Researcher: The target is a HAD family hydrolase from the Terrabacteria group. Its site mixes aromatic and aliphatic side chains with acidic ones, so a binder has to cover greasy surface while accommodating charge. Ours is a 69-residue minibinder with two helices.

Target sequence: MKINDKEIDGIIFDLDGTLFDSCSMWHQIDIDFFKKRGMIIPNDYAEAIAHLGLKKAASYTKCRFNFPETVEEIIKEWNDAAIYQYTNNVVLKPYAYEYLEYLKKNGVKLGIATANSSEYYMPCLKKNKIDHFFDYICDVSGFKGSKESPDIYLFTASKLGVSIEKCAVFEDIVQAIKTAHNAGFYTVAVDDETQKSYIEAKKQNSDLFIKSYKELLE

Starting binder: MSFFARFFQRYKFFQALNKYEKRLEEIAKEMKKKGGKFSPELLKEYQKLMKKYKKVEKAYEKFLKKELQ

The predicted pose of the binder on its target:
């Protein structure tokens, strides 16, 4: 099978921002979290917590708004909300299902390489009825979750039984695209509306940039 | 760091960057509408936002390096 005149025997997909339209779910989680408390997200909230890790962001949120919940309770609420979003609301990127179906019909070996954990991504794969397409799934339980090391892509390609030269990697994060490209994979960068500032970097560092999987069905 | 913590922080950076970009674009359109003339207030806001944007961008790059260790 060919992608843009390149012979491809296997494809490795990332999930969040690549197959899953999941990157905007955090905005919805914030909307719901504050609405439950009779509030609208403060205009400066995103910038106020952008530099903070999860625990510090929860502590900041508790203290700034005088919420009665503990830091641990806030973190659990955010985590439960994320699981709920993956299970019930996260959909695929446009035409991703049709593209996976097309690839399977053409005998392409399909893999997942993800920093995600199965408690989040597996319900999402099942909800969107794409769990059956993949010949191998590599997640953080098997690796350190590093995206600056090609190991997750190399291991997945090995498990698919495909050579690197005939394997494509689909990713949405510039650093991951660079890693896969430097390891010898054909790289397809996938657009995400939450990352519009990185469009040119994705184009410059990938073999192909797509806004929709429909472009690969034409 | 857990996947949840990494995903949380990654997309919070993007939310902040996107907010700054939206406002910078609005200011640029307003300046173009006025024939390229800069009001002192709009120019000051533009410069302040550019500093904030670069600070968040650097923090995101630093976060990515730490996430990979």
């Amino acid at each position: 099978m060919k992608i843009n005149d390149k012979e491809i025997d296997g494809i490795i997909f990332d999930l969040d921002g690549t197959l899953f339209d999941s990157c905007s779910m955090w905005h919805q989680i914030d909307i719901d979290f504050f609405k439950k408390r009779g509030m609208i997200i403060p205009n400066d909230y995103a910038e106020a917590i952008a530099h903070l890790g999860l625990k510090k962001a929860a502590s900041y949120t508790k203290c700034r708004f005088n919420f009665p919940e503990t830091v641990e309770e806030i973190i659990k609420e955010w985590n439960d909300a994320a699981i709920y979003q993956y299970t019930n609301n996260v959909v695929l990127k446009p035409y991703a299902y049709e593209y996976l179906e097309y690839l399977k019909k053409n005998g392409v070996k399909l893999g997942i390489a993800t920093a995600n954990s199965s408690e989040y991504y597996m319900p999402c794969l099942k909800k969107n009825k794409i769990d059956h397409f993949f010949d191998y799934i590599c997640d953080v339980s098997g690796f350190k979750g590093s995206k600056e090391s090609p190991d997750i892509y190399l291991f997945t390609a090995s498990k698919l039984g495909v050579s690197i030269e005939k394997c494509a990697v689909f990713e949405d994060i510039v650093q991951a695209i660079k890693t896969a490209h430097n390891a010898g994979f054909y790289t397809v960068a996938v657009d995400d509306e939450t990352q519009k500032s990185y469009i040119e970097a994705k184009k410059q560092n990938s073999d192909l940039f797509i806004k929709s999987y429909k472009e690969l069905l034409e | 760091m857990s996947f949840f913590a990494r995903f949380f922080q990654r997309y919070k950076f993007f939310q902040a960057l996107n907010k700054y970009e939206k406002r910078l674009e609005e200011i640029a359109k307003e300046m173009k509408k006025k024939g390229g003339k800069f009001s002192p207030e709009l120019l000051k806001e533009y410069q302040k936002l550019m500093k904030k944007y670069k600070k968040v961008e650097k923090a995101y790059e630093k976060f990515l390096k730490k996430e990979l260790q």

Modeller: All the structures and binding changes here are computed predictions, not measurements. Each variant is compared with the working design, the best one so far.

Researcher: Which way do K55→E and L64→F, in the binder's second helix, shift affinity?

Modeller: Neither way; predicted affinity is about unchanged. Position 55 has no stable target contact with either charge. F64 reaches the target's I173 and Q175, which leucine does not, but the pair brings no net benefit and is dropped.

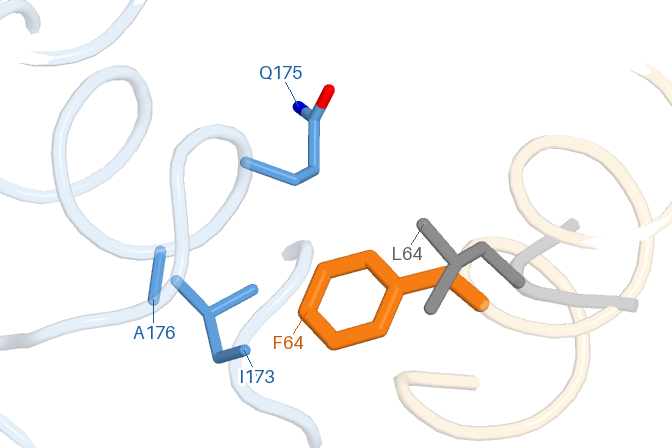
L64→F beside the target's I173, Q175 and A176, with the old side chain gray, the new one orange and target residues blue. Throughout, dashed lines are the polar contacts of just the one model drawn; some don't hold up in repeat predictions, and the text doesn't count them.

Researcher: How does a variant with F4→L and Y20→L, in the first helix, fare?

Modeller: About equally in the prediction, so neither is kept. L4 retains the target's W26, N79, A82 and Y120 but gives up L54 and W78, and L20 loses tyrosine's hydrogen bond to the target's E47. Those contacts seem dispensable in this combination.

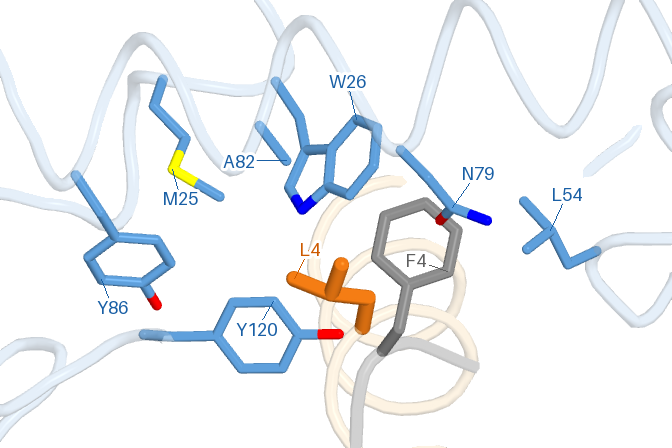
F4→L among the target's W26, L54, N79, A82 and Y120.

Researcher: What would you anticipate from F7→W with Q15→H?

Modeller: A decline in predicted binding, so both are discarded. F7 lies against the target's D16, M25, W26 and Y86, while Q15 only grazes the target. The variant cannot be placed reliably, so there are no new contacts to interpret.

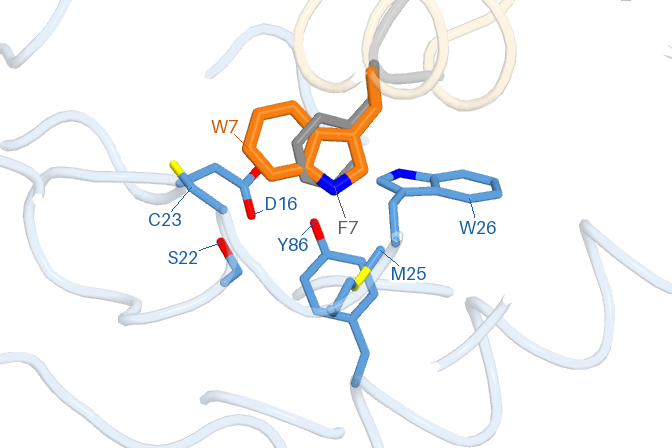
F7→W near the target's D16, M25, W26 and Y86.

Researcher: Do K19→Y and Y20→L together reduce affinity?

Modeller: No, predicted affinity increases, and this becomes the working design. Y19 rests on the target's N43 without lysine's hydrogen bond to its backbone, and L20 lets go of the target's E47. The binder's K12 and A16 gain contacts with the target's A50 and A46, respectively. The helix may sit more snugly, but neither substitution can be credited alone.

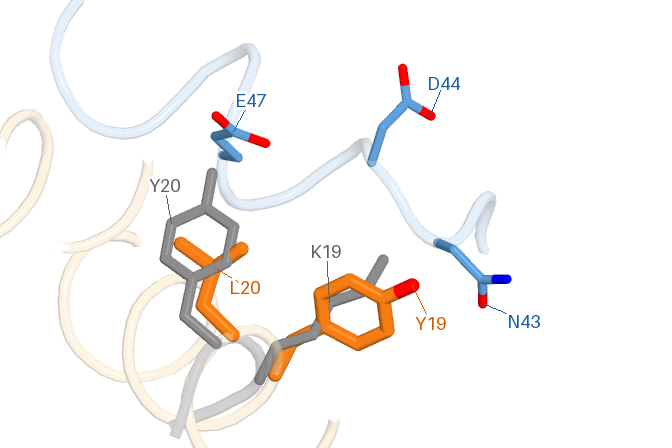
K19→Y and Y20→L by the target's N43, D44 and E47.

Researcher: Predict the direction in which F7→Q moves affinity.

Modeller: Upward; affinity likely rises, and Q7 joins the working design. Phenylalanine touches the target's D16, S22, M25 and W26, whereas glutamine keeps only W26. The binder's Q15 also gains the target's H27. I infer that a flexible polar side chain suits the surroundings of acidic D16 better than a ring does, despite touching less.

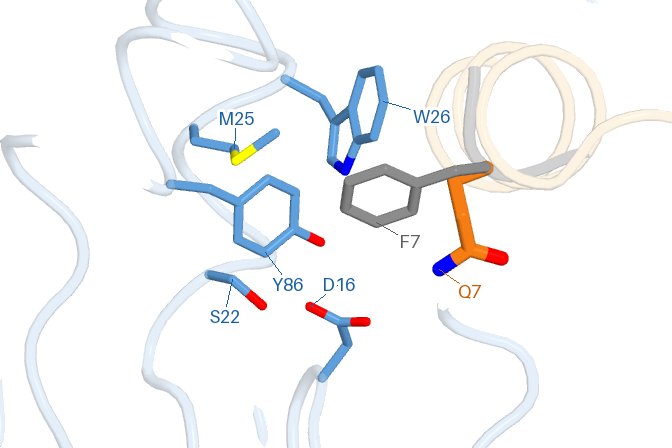
F7→Q near the target's D16, S22, M25 and W26.

Researcher: How does Q7→H with Q9→Y compare with the working design?

Modeller: It is predicted to fare far worse, and is set aside. Q7 leans on the target's W26, and Q9 hydrogen-bonds to the backbone of the target's A50. With rings at both positions no dependable binding arrangement emerges, and the blame cannot be apportioned.

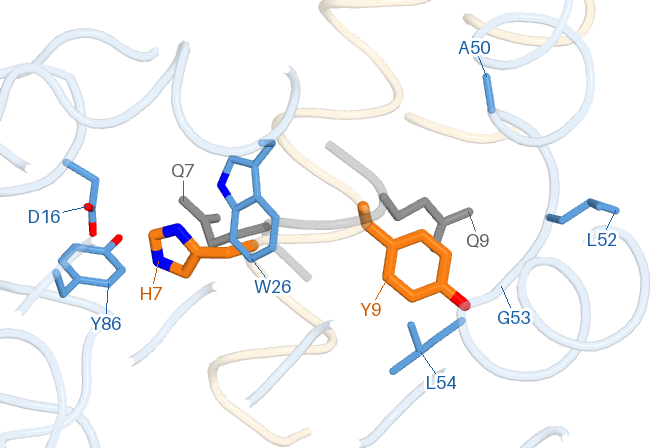
Q9→Y and Q7→H with the target's D16, W26, A50 and L54.

Researcher: If you tried R6→V and F13→L, what would you expect?

Modeller: A large decline in modelled binding, so neither stays. Valine cannot make arginine's hydrogen bond to the target's A115 backbone. L13 keeps the target's A50 but loses H51, and the binder's Q9 loses its backbone hydrogen bond too. Any of these losses could contribute.

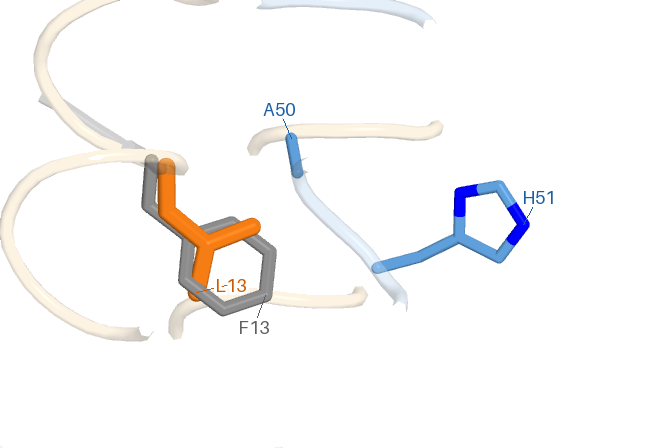
F13→L beside the target's A50 and H51.

Researcher: Does Q7→W reduce affinity?

Modeller: Yes, predicted affinity falls sharply, so Q7 stays. Tryptophan keeps the target's W26, adds D16 and C23, and hydrogen-bonds to Y86. Further along, though, the binder's K12, Q15 and E21 lose their interactions with the target's A46, H27 and S197, including E21's hydrogen bond. The bulky ring may be nudging the helix out of position.

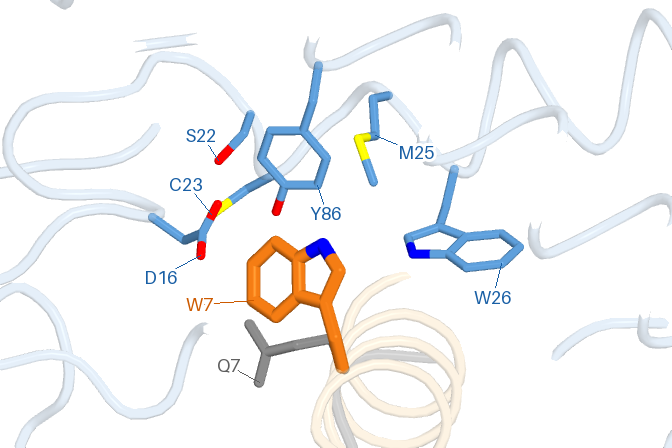
Q7→W among the target's D16, C23, W26 and Y86.

Researcher: Which way do L68→N and Q69→N, at the binder's C-terminus, move affinity?

Modeller: Neither; it is likely unchanged, and they are not kept. N68 swaps leucine's packing against the target's E148 for a hydrogen bond, while position 69 stays unengaged. A bond at this edge probably competes with water and earns little.

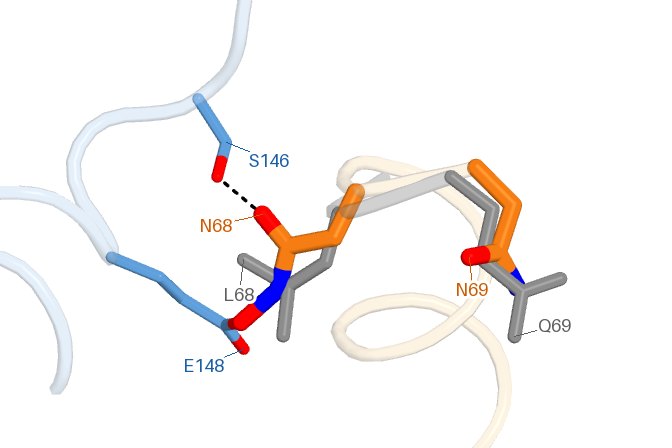
L68→N and Q69→N near the target's S146 and E148.

Researcher: And how does E67→I with L68→N fare?

Modeller: About equally, by prediction, so the working design stands. Position 67 makes no lasting target contact, whether charged or greasy. N68 both touches and hydrogen-bonds to the target's E148, without apparent gain.

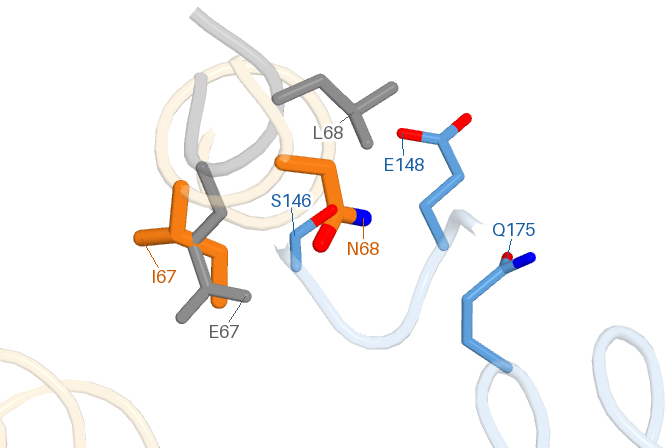
L68→N and E67→I near the target's S146, E148 and Q175.

Researcher: What do you anticipate from F3→L with Q9→A?

Modeller: A steep decline in predicted binding; both are dropped. F3 nestles among the target's Y86, A115, N116 and Y120. Leucine keeps only N116 and turns toward S117 and V140. Alanine cannot supply Q9's hydrogen bond to the target's A50, and the binder's R6 loses its bond to A115. Aromatic packing and polar anchors go together, so their costs cannot be separated.

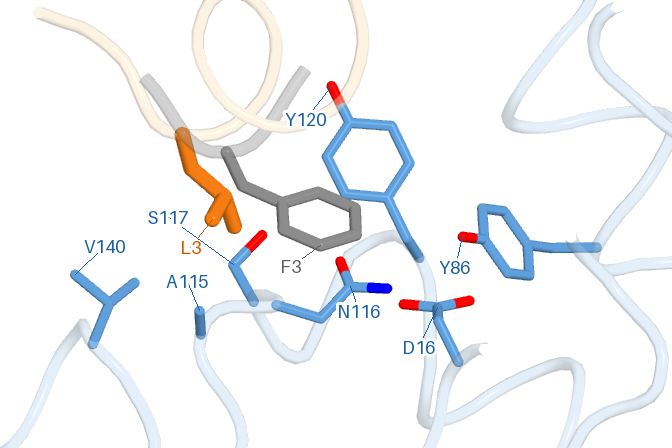
F3→L among the target's Y86, A115, N116, S117, Y120 and V140.

Researcher: Do F3→I and Q7→F reduce affinity?

Modeller: Yes, modelled affinity decreases, and neither is kept. I3 touches the target's N116 and V140 but misses both tyrosines, while F7 spreads over the target's D16, W26, A115 and N116. Restoring F7 undoes an earlier gain, so the cost of I3 itself is unclear.

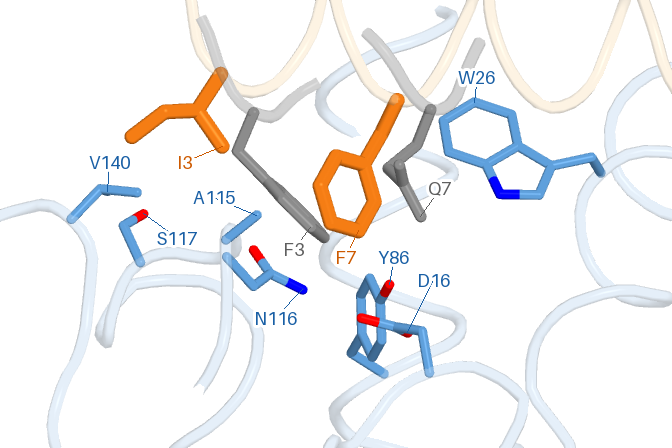
F3→I and Q7→F with the target's D16, W26, Y86, N116 and V140.

Researcher: Predict the direction for F13→S with A16→K.

Modeller: Steeply downward; affinity likely drops, and both are discarded. F13 covers the target's A50 and H51, and the binder's A16 fits against the target's A46 and E47. The variant has no trustworthy docked structure. Serine may leave a gap, or lysine may be too long despite the nearby acid.

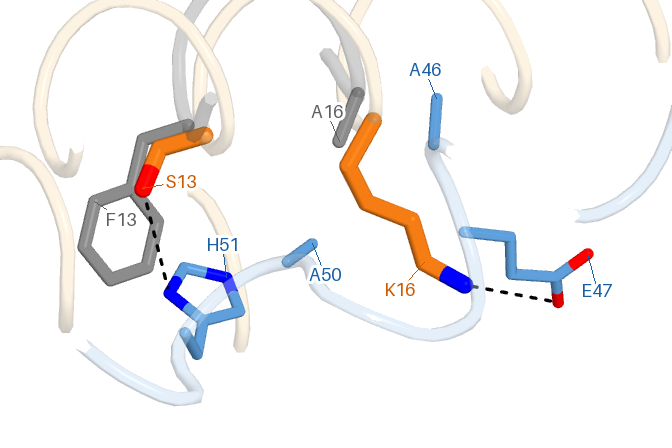
A16→K and F13→S facing the target's A46, E47, A50 and H51.

Researcher: How does F8→W with L68→M fare?

Modeller: About equally in the model, so neither is adopted. W8 keeps phenylalanine's contacts with the target's I49, L54, A57 and W78 and adds W26. M68 meets the target's E148 as leucine does. The greasy pocket around position 8 apparently has room for either ring.

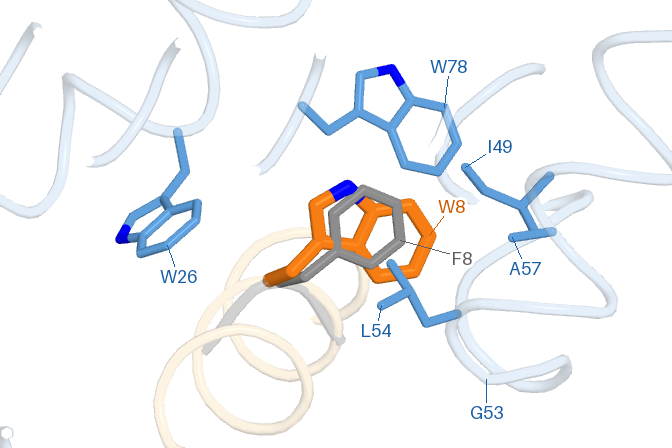
F8→W among the target's W26, I49, L54, A57 and W78.

Researcher: What would you expect from L68→N alone?

Modeller: Essentially no change in predicted binding, so L68 stays. Asparagine again adds a hydrogen bond to the target's E148, which suggests that the earlier accompanying substitutions were not hiding a benefit.

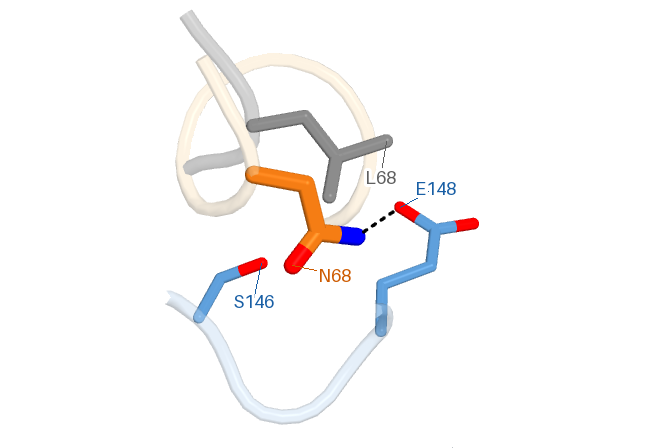
L68→N beside the target's S146 and E148.

Researcher: Does L68→F reduce affinity?

Modeller: No, predicted affinity seems steady, and leucine is retained. The ring keeps the target's E148 and extends to Q175. Polar, aliphatic and aromatic residues all perform alike here, as one might expect at an interface's rim.

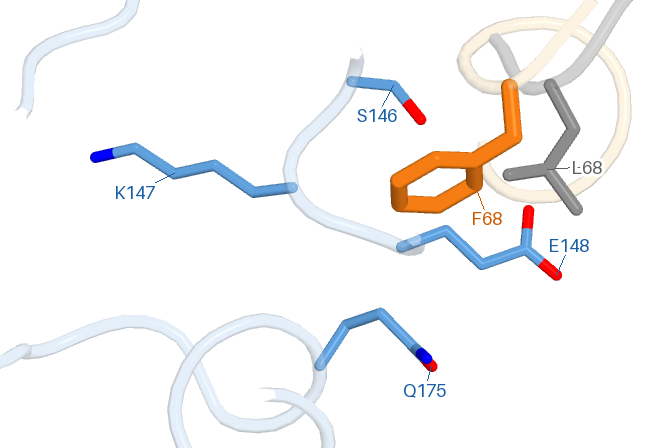
L68→F near the target's S146, K147, E148 and Q175.

Researcher: Which way does Q9→F shift affinity?

Modeller: Downward; affinity likely drops, so Q9 remains. The ring lies across the target's I49, A50, G53, L54 and A57 but cannot hydrogen-bond to the A50 backbone, and the binder's F8 loses the target's A57. The extra greasy contact apparently does not repay the lost bond.

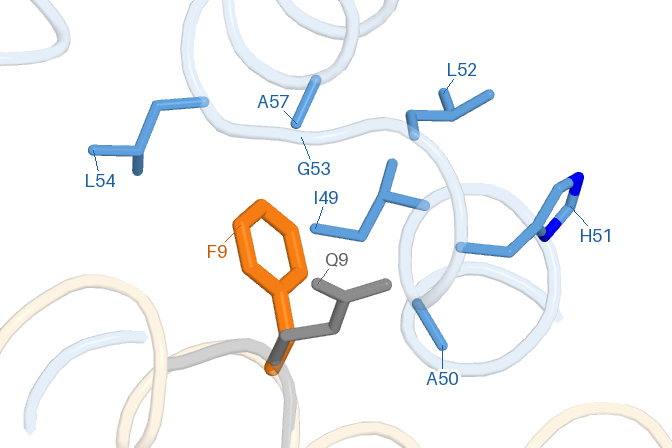
Q9→F against the target's I49, A50, G53, L54 and A57.

Researcher: How does F3→V with R10→G fare?

Modeller: Worse, in the prediction, and it is not kept. V3 holds the target's N116 and Y120 but loses Y86 and A115. R10 only brushes the target's I173, and glycine has no steady contact. Reduced packing could be responsible, as could glycine's tendency to loosen a helix.

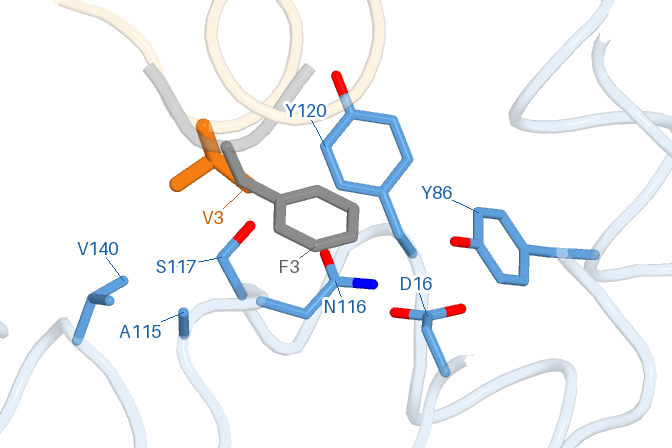
F3→V among the target's Y86, A115, N116 and Y120.

Researcher: Which design comes out best overall?

Modeller: The one carrying F7→Q, K19→Y and Y20→L. It is predicted to bind far better than the starting design, with a confidently modelled interface.

Final binder: MSFFARQFQRYKFFQALNYLEKRLEEIAKEMKKKGGKFSPELLKEYQKLMKKYKKVEKAYEKFLKKELQ

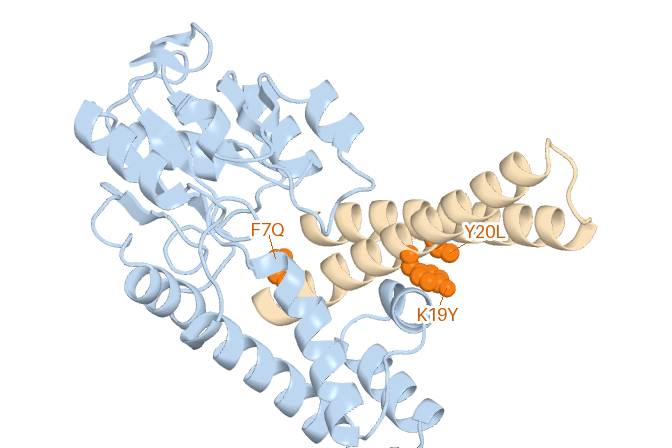
The final complex, with the target pale blue, the binder pale orange and the side chains that differ from the start as orange spheres.

Researcher: What does this target want from a binder?

Modeller: The predictions favor an interface carried by the first helix, mixing hydrophobic packing with polar anchors. The binder's F4 and F8 cover the patch around the target's L54 and W78, although leucine at 4 and tryptophan at 8 seem tolerated in the pairs tried. F3 sits by the target's Y86 and Y120, and F13 on A50 and H51. Every variant shrinking either ring does worse, though each carries another substitution.

The clearest preferences are for glutamine at binder positions 7, beside the target's W26, and 9, bonding to its A50 backbone. The predictions also favor Y19 and L20 as a pair, and support keeping R6 for its backbone hydrogen bond and A16 small, though neither is tested alone. Position 68 accepts varied chemistry without gain. Above all, they argue against rings at 7 and 9, where touching more of the target can come with weaker predicted binding.